The starting design was a nanobody (VHH) lying against the ferredoxin subunit of a non-heme iron oxygenase from Pseudomonadota, with its CDR3 loop making most of the contact. All structures and effects on binding described here came from prediction, not from laboratory tests.

Target sequence: MNSLSKGDRTEADAFSPLIAVGAVEPDCVVQVNVSGREPLAVYNLDGEYFVTADTCTHGEASLSDGEVLSDGTIECPFHGGSFDIRSGRPCKYPCSIAIATYAVEIRDGRIFAALD

Starting nanobody: DVQLVESGGGLVQAGGSLRLSCAASGFTSGDDDAYWGRQAPGKGREWVSGIYGSDGNTAYASSVKGRFTISRDNAKNTLYLQMNNLKPEDTALYYCARRESVWEGDVTVKKKHWGQGTQVTVSS

Backbone model:
Amino acid sequence: MNSLSKGDRTEADAFSPLIAVGAVEPDCVVQVNVSGREPLAVYNLDGEYFVTADTCTHGEASLSDGEVLSDGTIECPFHGGSFDIRSGRPCKYPCSIAIATYAVEIRDGRIFAALD
Amino acid sequence: DVQLVESGGGLVQAGGSLRLSCAASGFTSGDDDAYWGRQAPGKGREWVSGIYGSDGNTAYASSVKGRFTISRDNAKNTLYLQMNNLKPEDTALYYCARRESVWEGDVTVKKKHWGQGTQVTVSS
Repeated sequence: MNSLSKGDRTEADAFSPLIAVGAVEPDCVVQVNVSGREPLAVYNLDGEYFVTADTCTHGEASLSDGEVLSDGTIECPFHGGSFDIRSGRPCKYPCSIAIATYAVEIRDGRIFAALD
Repeated sequence: DVQLVESGGGLVQAGGSLRLSCAASGFTSGDDDAYWGRQAPGKGREWVSGIYGSDGNTAYASSVKGRFTISRDNAKNTLYLQMNNLKPEDTALYYCARRESVWEGDVTVKKKHWGQGTQVTVSS
């Protein structure tokens, strides 16, 4: 018995509610903690919202303490490495391992993310 | 009401020392992340030093490592920055900051607060 009912399966609740869009100022980042998970970083880039893991893969710094830059990167506070917020790819040494990213939806003024 | 009030700034000659204090009120004491930042005239804010987690792990910007020491007294809800061997380039308005956990529905958000700052001026 393989995936015979895929056409009937709903994925509507793959997204988890996080915070209101107003909780993240433009060009800013906040740390959001969901019970039982590692911390998340939630970004507002010119009115578009993104979610990544908050723990830098180098040095364990909190990315939400870093600077959101105009080129769409997040600069780690401790050593000046950076990641692309949209893709999670490392952009600047010493960061070399991508951070996790999560799909985002906005529903009724609230940010949702596909965390699994 | 949360409040952060810095003190201990002033005018000092190069090579001298200052100790900054940051009195916090309205926060839960203990495990909040706390840091010092600074802003020189016409420049952006620069992270200087932080204390993180319940372990009290410290970190320093490379420009101050070995000269500055961050510490805190949880009983007094006060953060300190001991600044030794001061240089003219350390001249700035020094701010403390603290991350407060706040509930937003079923999640928590770490909300950053900054104080007003205390001026440090290092003459050559």

Residues were numbered sequentially along each chain, not by an antibody scheme. In CDR3, Thr108 and Lys110 paired backbone to backbone with Asn33 and Gln31 on a target strand, while Val107 and Val109 covered nearby hydrophobic side chains. Arg99 and Lys112 of the same loop formed salt bridges with target Asp65. The binder's Trp47, Tyr52 and Ala59 gathered around target Phe78. Each trial altered the parent sequence, meaning the best design up to that point, and was compared with it.

Trial 1 changed valine 102 to tyrosine, at a CDR3 position with no steady target contact. Predicted binding was stronger, and the substitution was kept. The tyrosine found no lasting partner either, but binder Glu104 gained a hydrogen bond to the backbone of target Ala20, and binder Lys111 engaged target Glu25 and Val30. The benefit may have been indirect, through the way the loop settled.

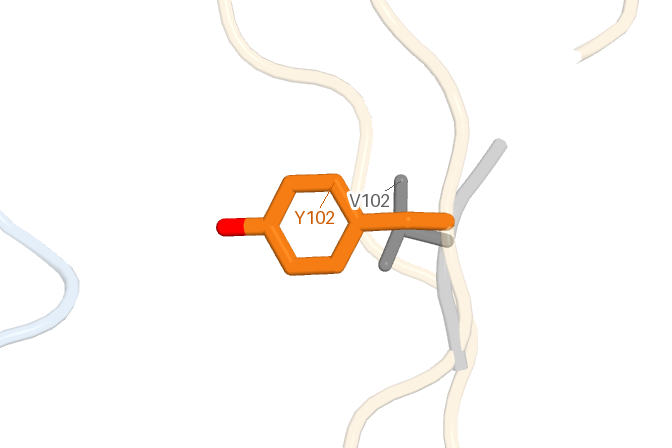
Valine 102 to tyrosine, with the old side chain gray and the new one orange; target residues, blue in close-ups, were too distant to draw. Throughout, dashed lines are the polar contacts of just the one model drawn; only those that persist from model to model count as bonds in the text.

Trial 2 changed CDR3 lysine 111 to valine. The lysine had formed a salt bridge with target Glu25 and rested on Val30. The substitution was predicted to be very harmful and was dropped. The nanobody could no longer be placed with confidence, possibly because a short, neutral side chain could not replace the charge pair.

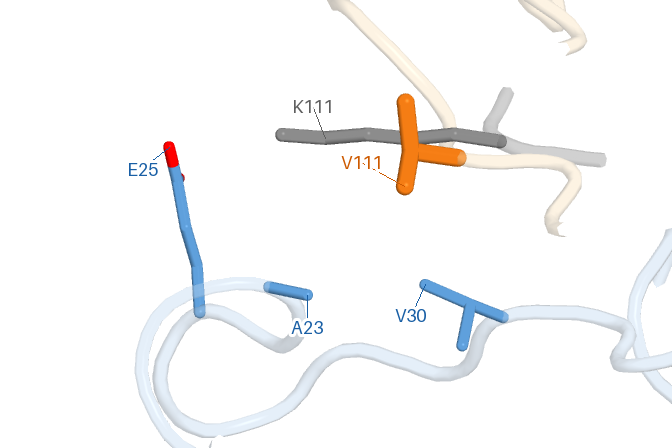
Lysine 111 to valine, beside target Ala23, Glu25 and Val30.

In trial 3, CDR3 threonine 108 became leucine. The threonine had held target Asn33 through backbone pairing and a further hydrogen bond. Predicted binding was about the same, and the parent sequence stayed. Leucine preserved the pairing, although binder Val107 lost target Val34, which suggested that position 108 contributed mainly through its backbone.

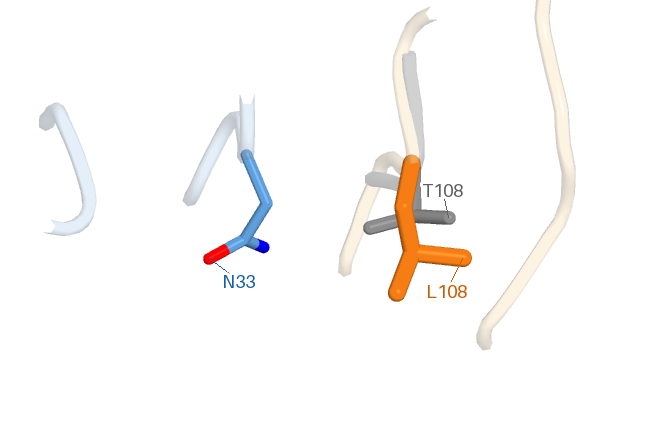
Threonine 108 to leucine, beside target Asn33.

Trial 4 combined tyrosine 52 to isoleucine and asparagine 57 to arginine in CDR2 with serine 101 to valine in CDR3. Only the tyrosine had made steady contact, against target Phe78. The modelled interface improved, and all three were carried forward. Ile52 still met Phe78, the other two had no steady partner, and binder Asp31 and Asp33 now lay near the like-charged target Asp65. These contacts did not explain the gain, and no single substitution could be credited.

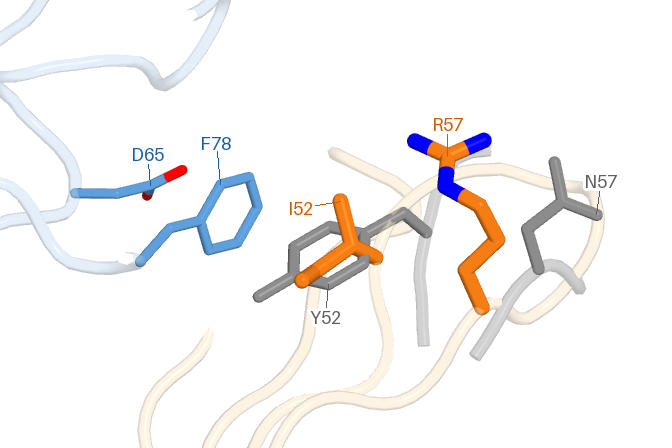
Tyrosine 52 to isoleucine and asparagine 57 to arginine, with target Asp65 and Phe78.

Trial 5 changed CDR3 lysine 112 to arginine. In the parent sequence, the lysine lay against target Asp65 and hydrogen-bonded to the backbone of Asp65 and Gly66. The substitution was predicted to boost binding and was retained. Arginine made the same contacts, and binder Asp31 no longer sat close to Asp65. Its flat guanidinium group, with several hydrogen-bond donors, may have suited the backbone carbonyls better.

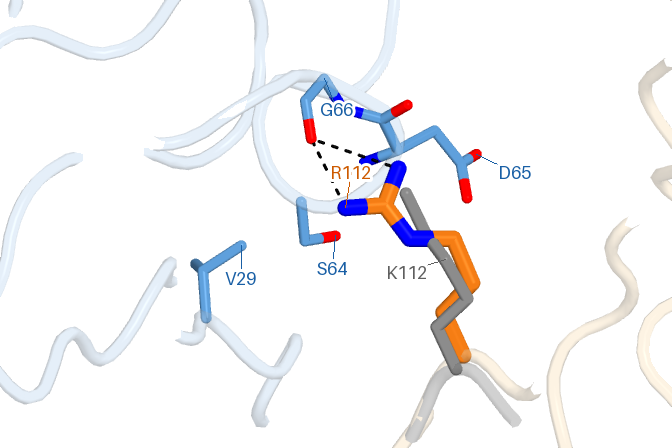
Lysine 112 to arginine, near target Ser64, Asp65 and Gly66.

Trial 6 took CDR1 aspartate 32, which had no steady target partner, to proline. This was predicted to be harmless but brought no gain, and it was not kept. Proline also stayed clear of the target, consistent with a position outside the interface.

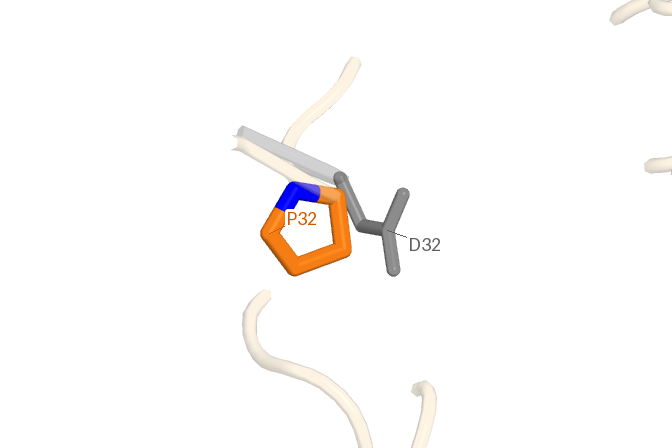
Aspartate 32 to proline, with no target residue near enough to draw.

Trial 7 made three CDR3 substitutions: arginine 99 to threonine, tyrosine 102 to phenylalanine and threonine 108 to histidine. Arg99 had hydrogen-bonded to target Ser62 and Ser64 and formed a salt bridge with Asp65; Tyr102 had grazed target Ala23, and Thr108 had paired with Asn33. Predicted binding was much weaker, and the set was discarded. His108 kept the pairing, but neither Thr99 nor Phe102 held a target contact. Losing the arginine's polar network was a plausible cause, though this trial did not isolate it.

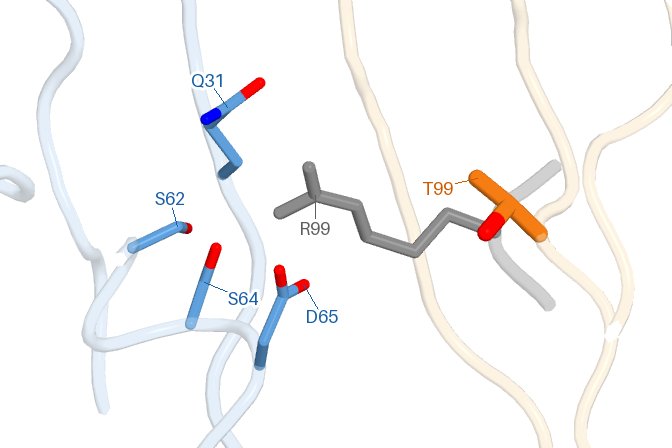
Arginine 99 to threonine, with target Ser62, Ser64 and Asp65.

In trial 8, CDR1 tyrosine 35, which had leaned on target Asp65, became glutamate. The modelled interface deteriorated, so tyrosine stayed. Glu35 made no steady contact, binder Arg99 lost its bonds to both target serines, and framework Trp47 lost target Pro77. An added negative charge near Asp65 probably unsettled this region.

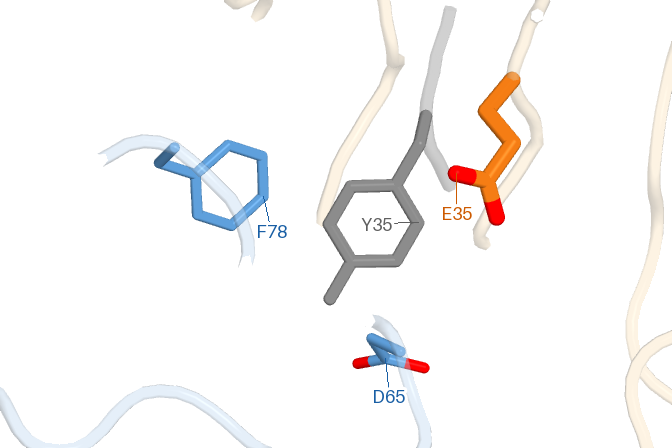
Tyrosine 35 to glutamate, with target Asp65 and Phe78.

Trial 9 changed arginine 99 to proline, valine 107 to leucine and threonine 108 to glutamate. On the target, Arg99 had engaged Ser62, Ser64 and Asp65, Val107 had covered Val32 and Val34, and Thr108 had paired with Asn33. The combination was predicted to diminish binding greatly and was rejected. Leu107 additionally reached target Leu18, Glu108 added a hydrogen bond to Asn33, and binder Glu104 formed a salt bridge with target Arg110. Pro99 had no steady contact, a loss that may have outweighed these additions.

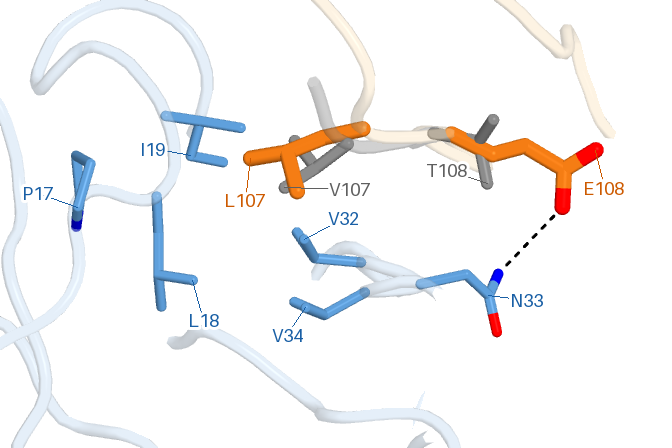
Valine 107 to leucine and threonine 108 to glutamate, with target Leu18, Val32, Asn33 and Val34.

Trial 10 changed CDR3 valine 109, which sat against target Val30, to tryptophan. Predicted binding was weaker, and valine was retained. The indole touched target Ile19, Ala23, Val30 and Val32, but binder Glu104 lost its bond to Ala20, Val107 left Val32, and Arg99 fitted less closely against Asp65. The bulky ring seemed to win its contacts at the expense of others.

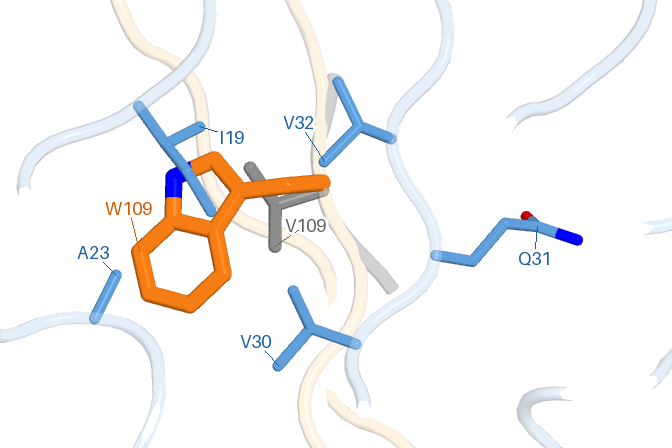
Valine 109 to tryptophan, among target Ile19, Ala23, Val30 and Val32.

In trial 11, arginine 112, the partner of the target backbone at Asp65 and Gly66, became histidine. The modelled interface deteriorated sharply, and the parent sequence stood. Histidine touched and hydrogen-bonded to Asp65 but lacked the backbone bonds, while binder Tyr35 and Trp47 lost Asp65 and Pro77, respectively. The shorter, mostly neutral side chain probably could not reproduce arginine's reach.

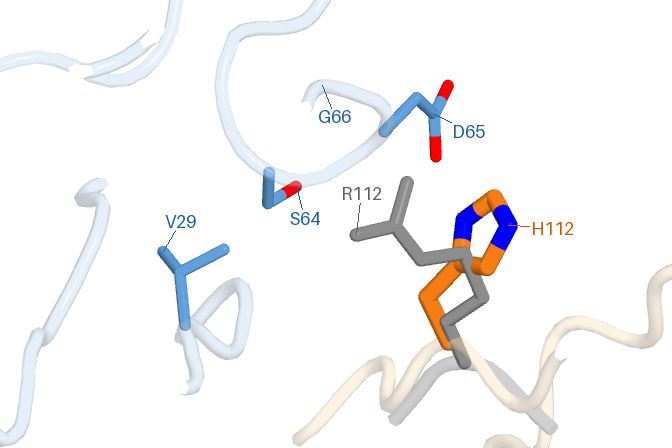
Arginine 112 to histidine, near target Asp65 and Gly66.

Trial 12 combined arginine 57 to tyrosine, arginine 99 to lysine and arginine 112 to glutamine. Arg57 had only brushed target Phe78, whereas the other two had held the segment around Asp65. Together they were predicted to be very harmful, and none was kept. Lys99 preserved the salt bridge without the serine bonds, Gln112 scarcely reached Asp65, Tyr57 had no steady contact, and binder Ala59 lost Phe78. A thinner hydrogen-bond network was the likely cause, with each substitution's share unresolved.

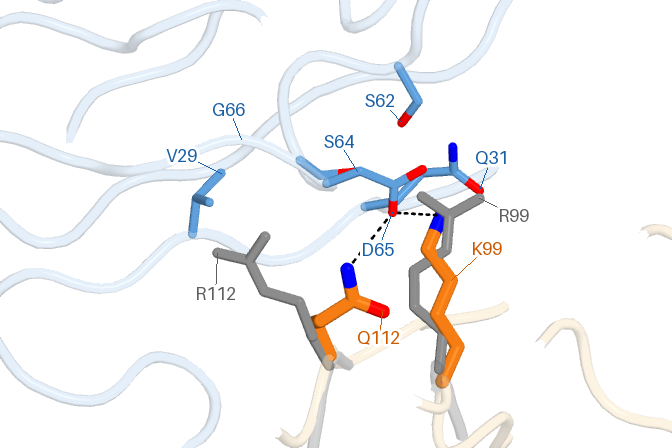
Arginine 99 to lysine and arginine 112 to glutamine, with target Ser62, Ser64, Asp65 and Gly66.

Trial 13 changed arginine 99 to glutamate, glutamate 104 to methionine and arginine 112 to tyrosine. Both arginines had contacted target Asp65, while Glu104 in CDR3 had touched target Ile19 and bonded to the Ala20 backbone. Predicted binding fell steeply, and the set was dropped. No reliable binding arrangement emerged, so contacts could not explain the result, although removing two positive charges from an acidic site was a reasonable suspect.

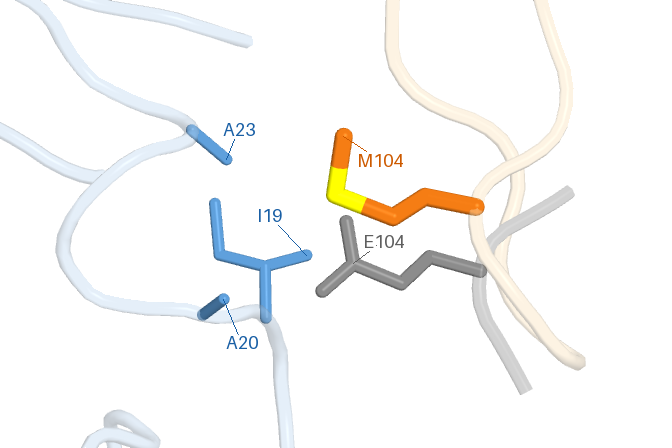
Glutamate 104 to methionine, beside target Ile19, Ala20 and Ala23.

Trial 14 changed arginine 112 to glutamine alone, at the position that bonded to the backbone of target Asp65 and Gly66. This was predicted to diminish binding severely, and arginine stayed. Glutamine made only glancing contact with Asp65, and binder Ile52 and Ala59 came away from target Phe78. Taken with the lysine and histidine results, this pointed to a need for both length and positive charge.

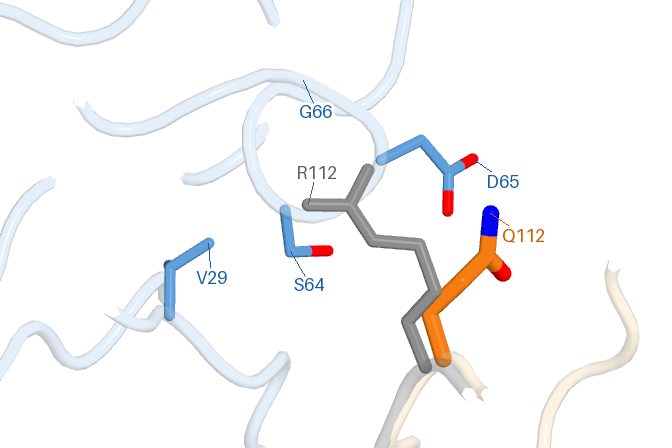
Arginine 112 to glutamine, near target Asp65 and Gly66.

In trial 15, the sole substitution was arginine 99 to glutamate, replacing the partner of target Ser62, Ser64 and Asp65. The modelled interface deteriorated greatly, and the variant was set aside. A negative charge now lay close to Asp65, and binder Trp47 lost target Pro77 and Phe78. Repulsion in place of a salt bridge probably disturbed the neighbouring patch too.

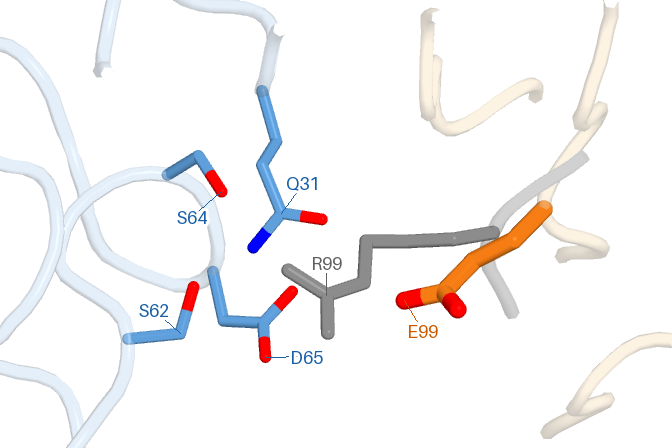
Arginine 99 to glutamate, with target Ser62, Ser64 and Asp65.

Trial 16 changed valine 109, the residue resting on target Val30, to isoleucine. It was predicted to be harmful and was not adopted. Isoleucine reached target Ile19 as well as Val30, but binder Arg112 no longer nestled against Asp65. As with tryptophan, extra bulk may have shifted the loop, even though only one carbon was added.

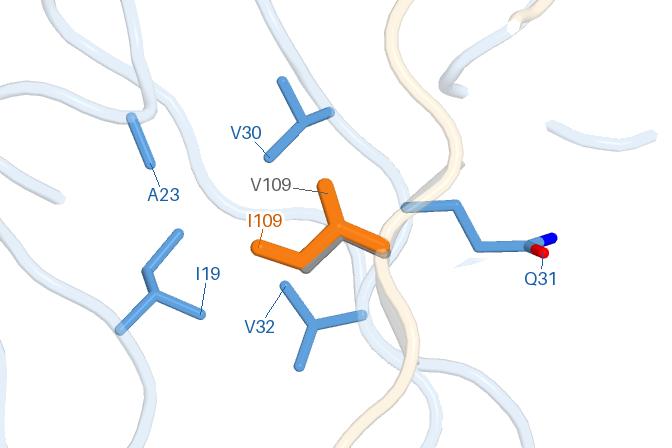
Valine 109 to isoleucine, among target Ile19, Val30 and Val32.

Trial 17 took lysine 111, which had contacted target Glu25 and Val30, to glycine. Predicted binding was far weaker, so lysine remained. The salt bridge vanished and Val30 was hardly touched, although binder Arg99 settled against target Ser64. Since valine had also fared badly, the long, charged side chain seemed to matter, beyond any flexibility that glycine introduced.

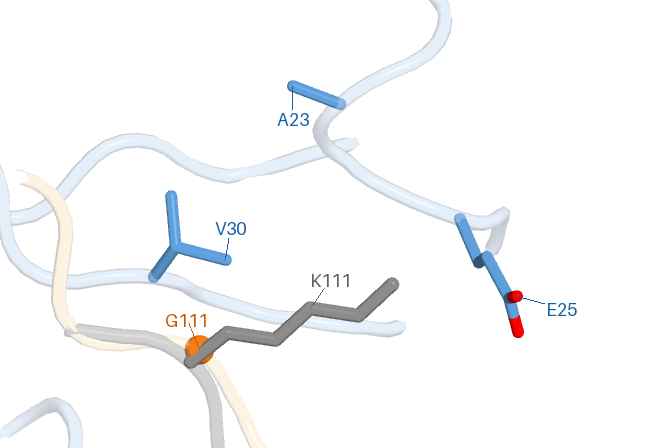
Lysine 111 to glycine, beside target Glu25 and Val30.

In trial 18, arginine 99, with its links to target Ser62, Ser64 and Asp65, became asparagine. The substitution was predicted to diminish binding and was left out. Asparagine only skimmed Asp65. The penalty was smaller than with glutamate, plausibly because a neutral amide removed the attraction without adding repulsion.

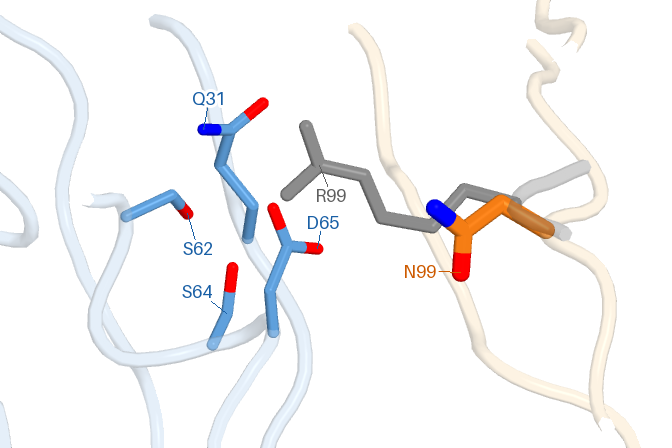
Arginine 99 to asparagine, with target Ser62, Ser64 and Asp65.

Trial 19 changed valine 109 to asparagine at the contact with target Val30. This was predicted to be very harmful, and valine was kept. The nanobody had no dependable placement, leaving no new contacts to inspect. A polar amide was probably costly to bury against this hydrophobic surface.

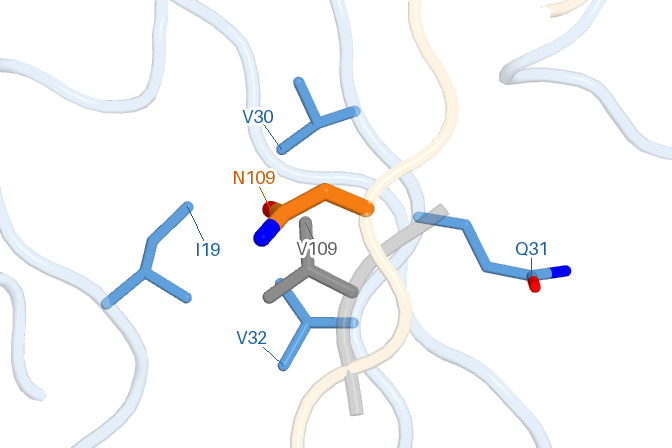
Valine 109 to asparagine, among target Ile19, Val30 and Val32.

The best design overall was the parent sequence established in trial 5. It carried valine 102 to tyrosine, tyrosine 52 to isoleucine, asparagine 57 to arginine, serine 101 to valine and lysine 112 to arginine. Its predicted binding was much stronger than that of the starting design, with moderate confidence in the modelled interface.

Final nanobody: DVQLVESGGGLVQAGGSLRLSCAASGFTSGDDDAYWGRQAPGKGREWVSGIIGSDGRTAYASSVKGRFTISRDNAKNTLYLQMNNLKPEDTALYYCARREVYWEGDVTVKKRHWGQGTQVTVSS

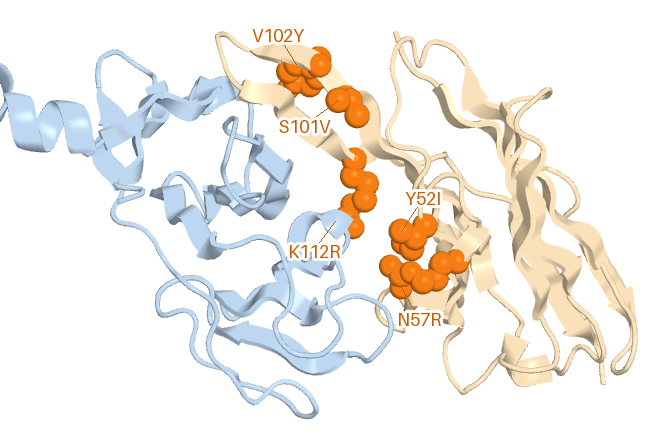
The whole final complex, with the target pale blue, the binder pale orange and side chains that differed from the start as orange spheres.

For this target, the predictions favored long, positively charged side chains at three binder positions: arginine at 99 for target Ser62, Ser64 and Asp65, lysine at 111 for Glu25 and Val30, and arginine ahead of lysine at 112 for the backbone of Asp65 and Gly66. Along the target strand, the favored design paired its backbone through positions 108 and 110, with leucine tolerated at 108, and placed valines at 107 and 109. It also kept Tyr35 against target Asp65 and hydrophobic residues at 47, 52 and 59 around target Phe78, while tyrosine was preferred to valine at 102 despite making little contact. The predictions argued against acidic residues at 35 or 99, shorter or neutral replacements for the three basic residues, and a larger or polar side chain at 109, even when the larger one touched more of the target.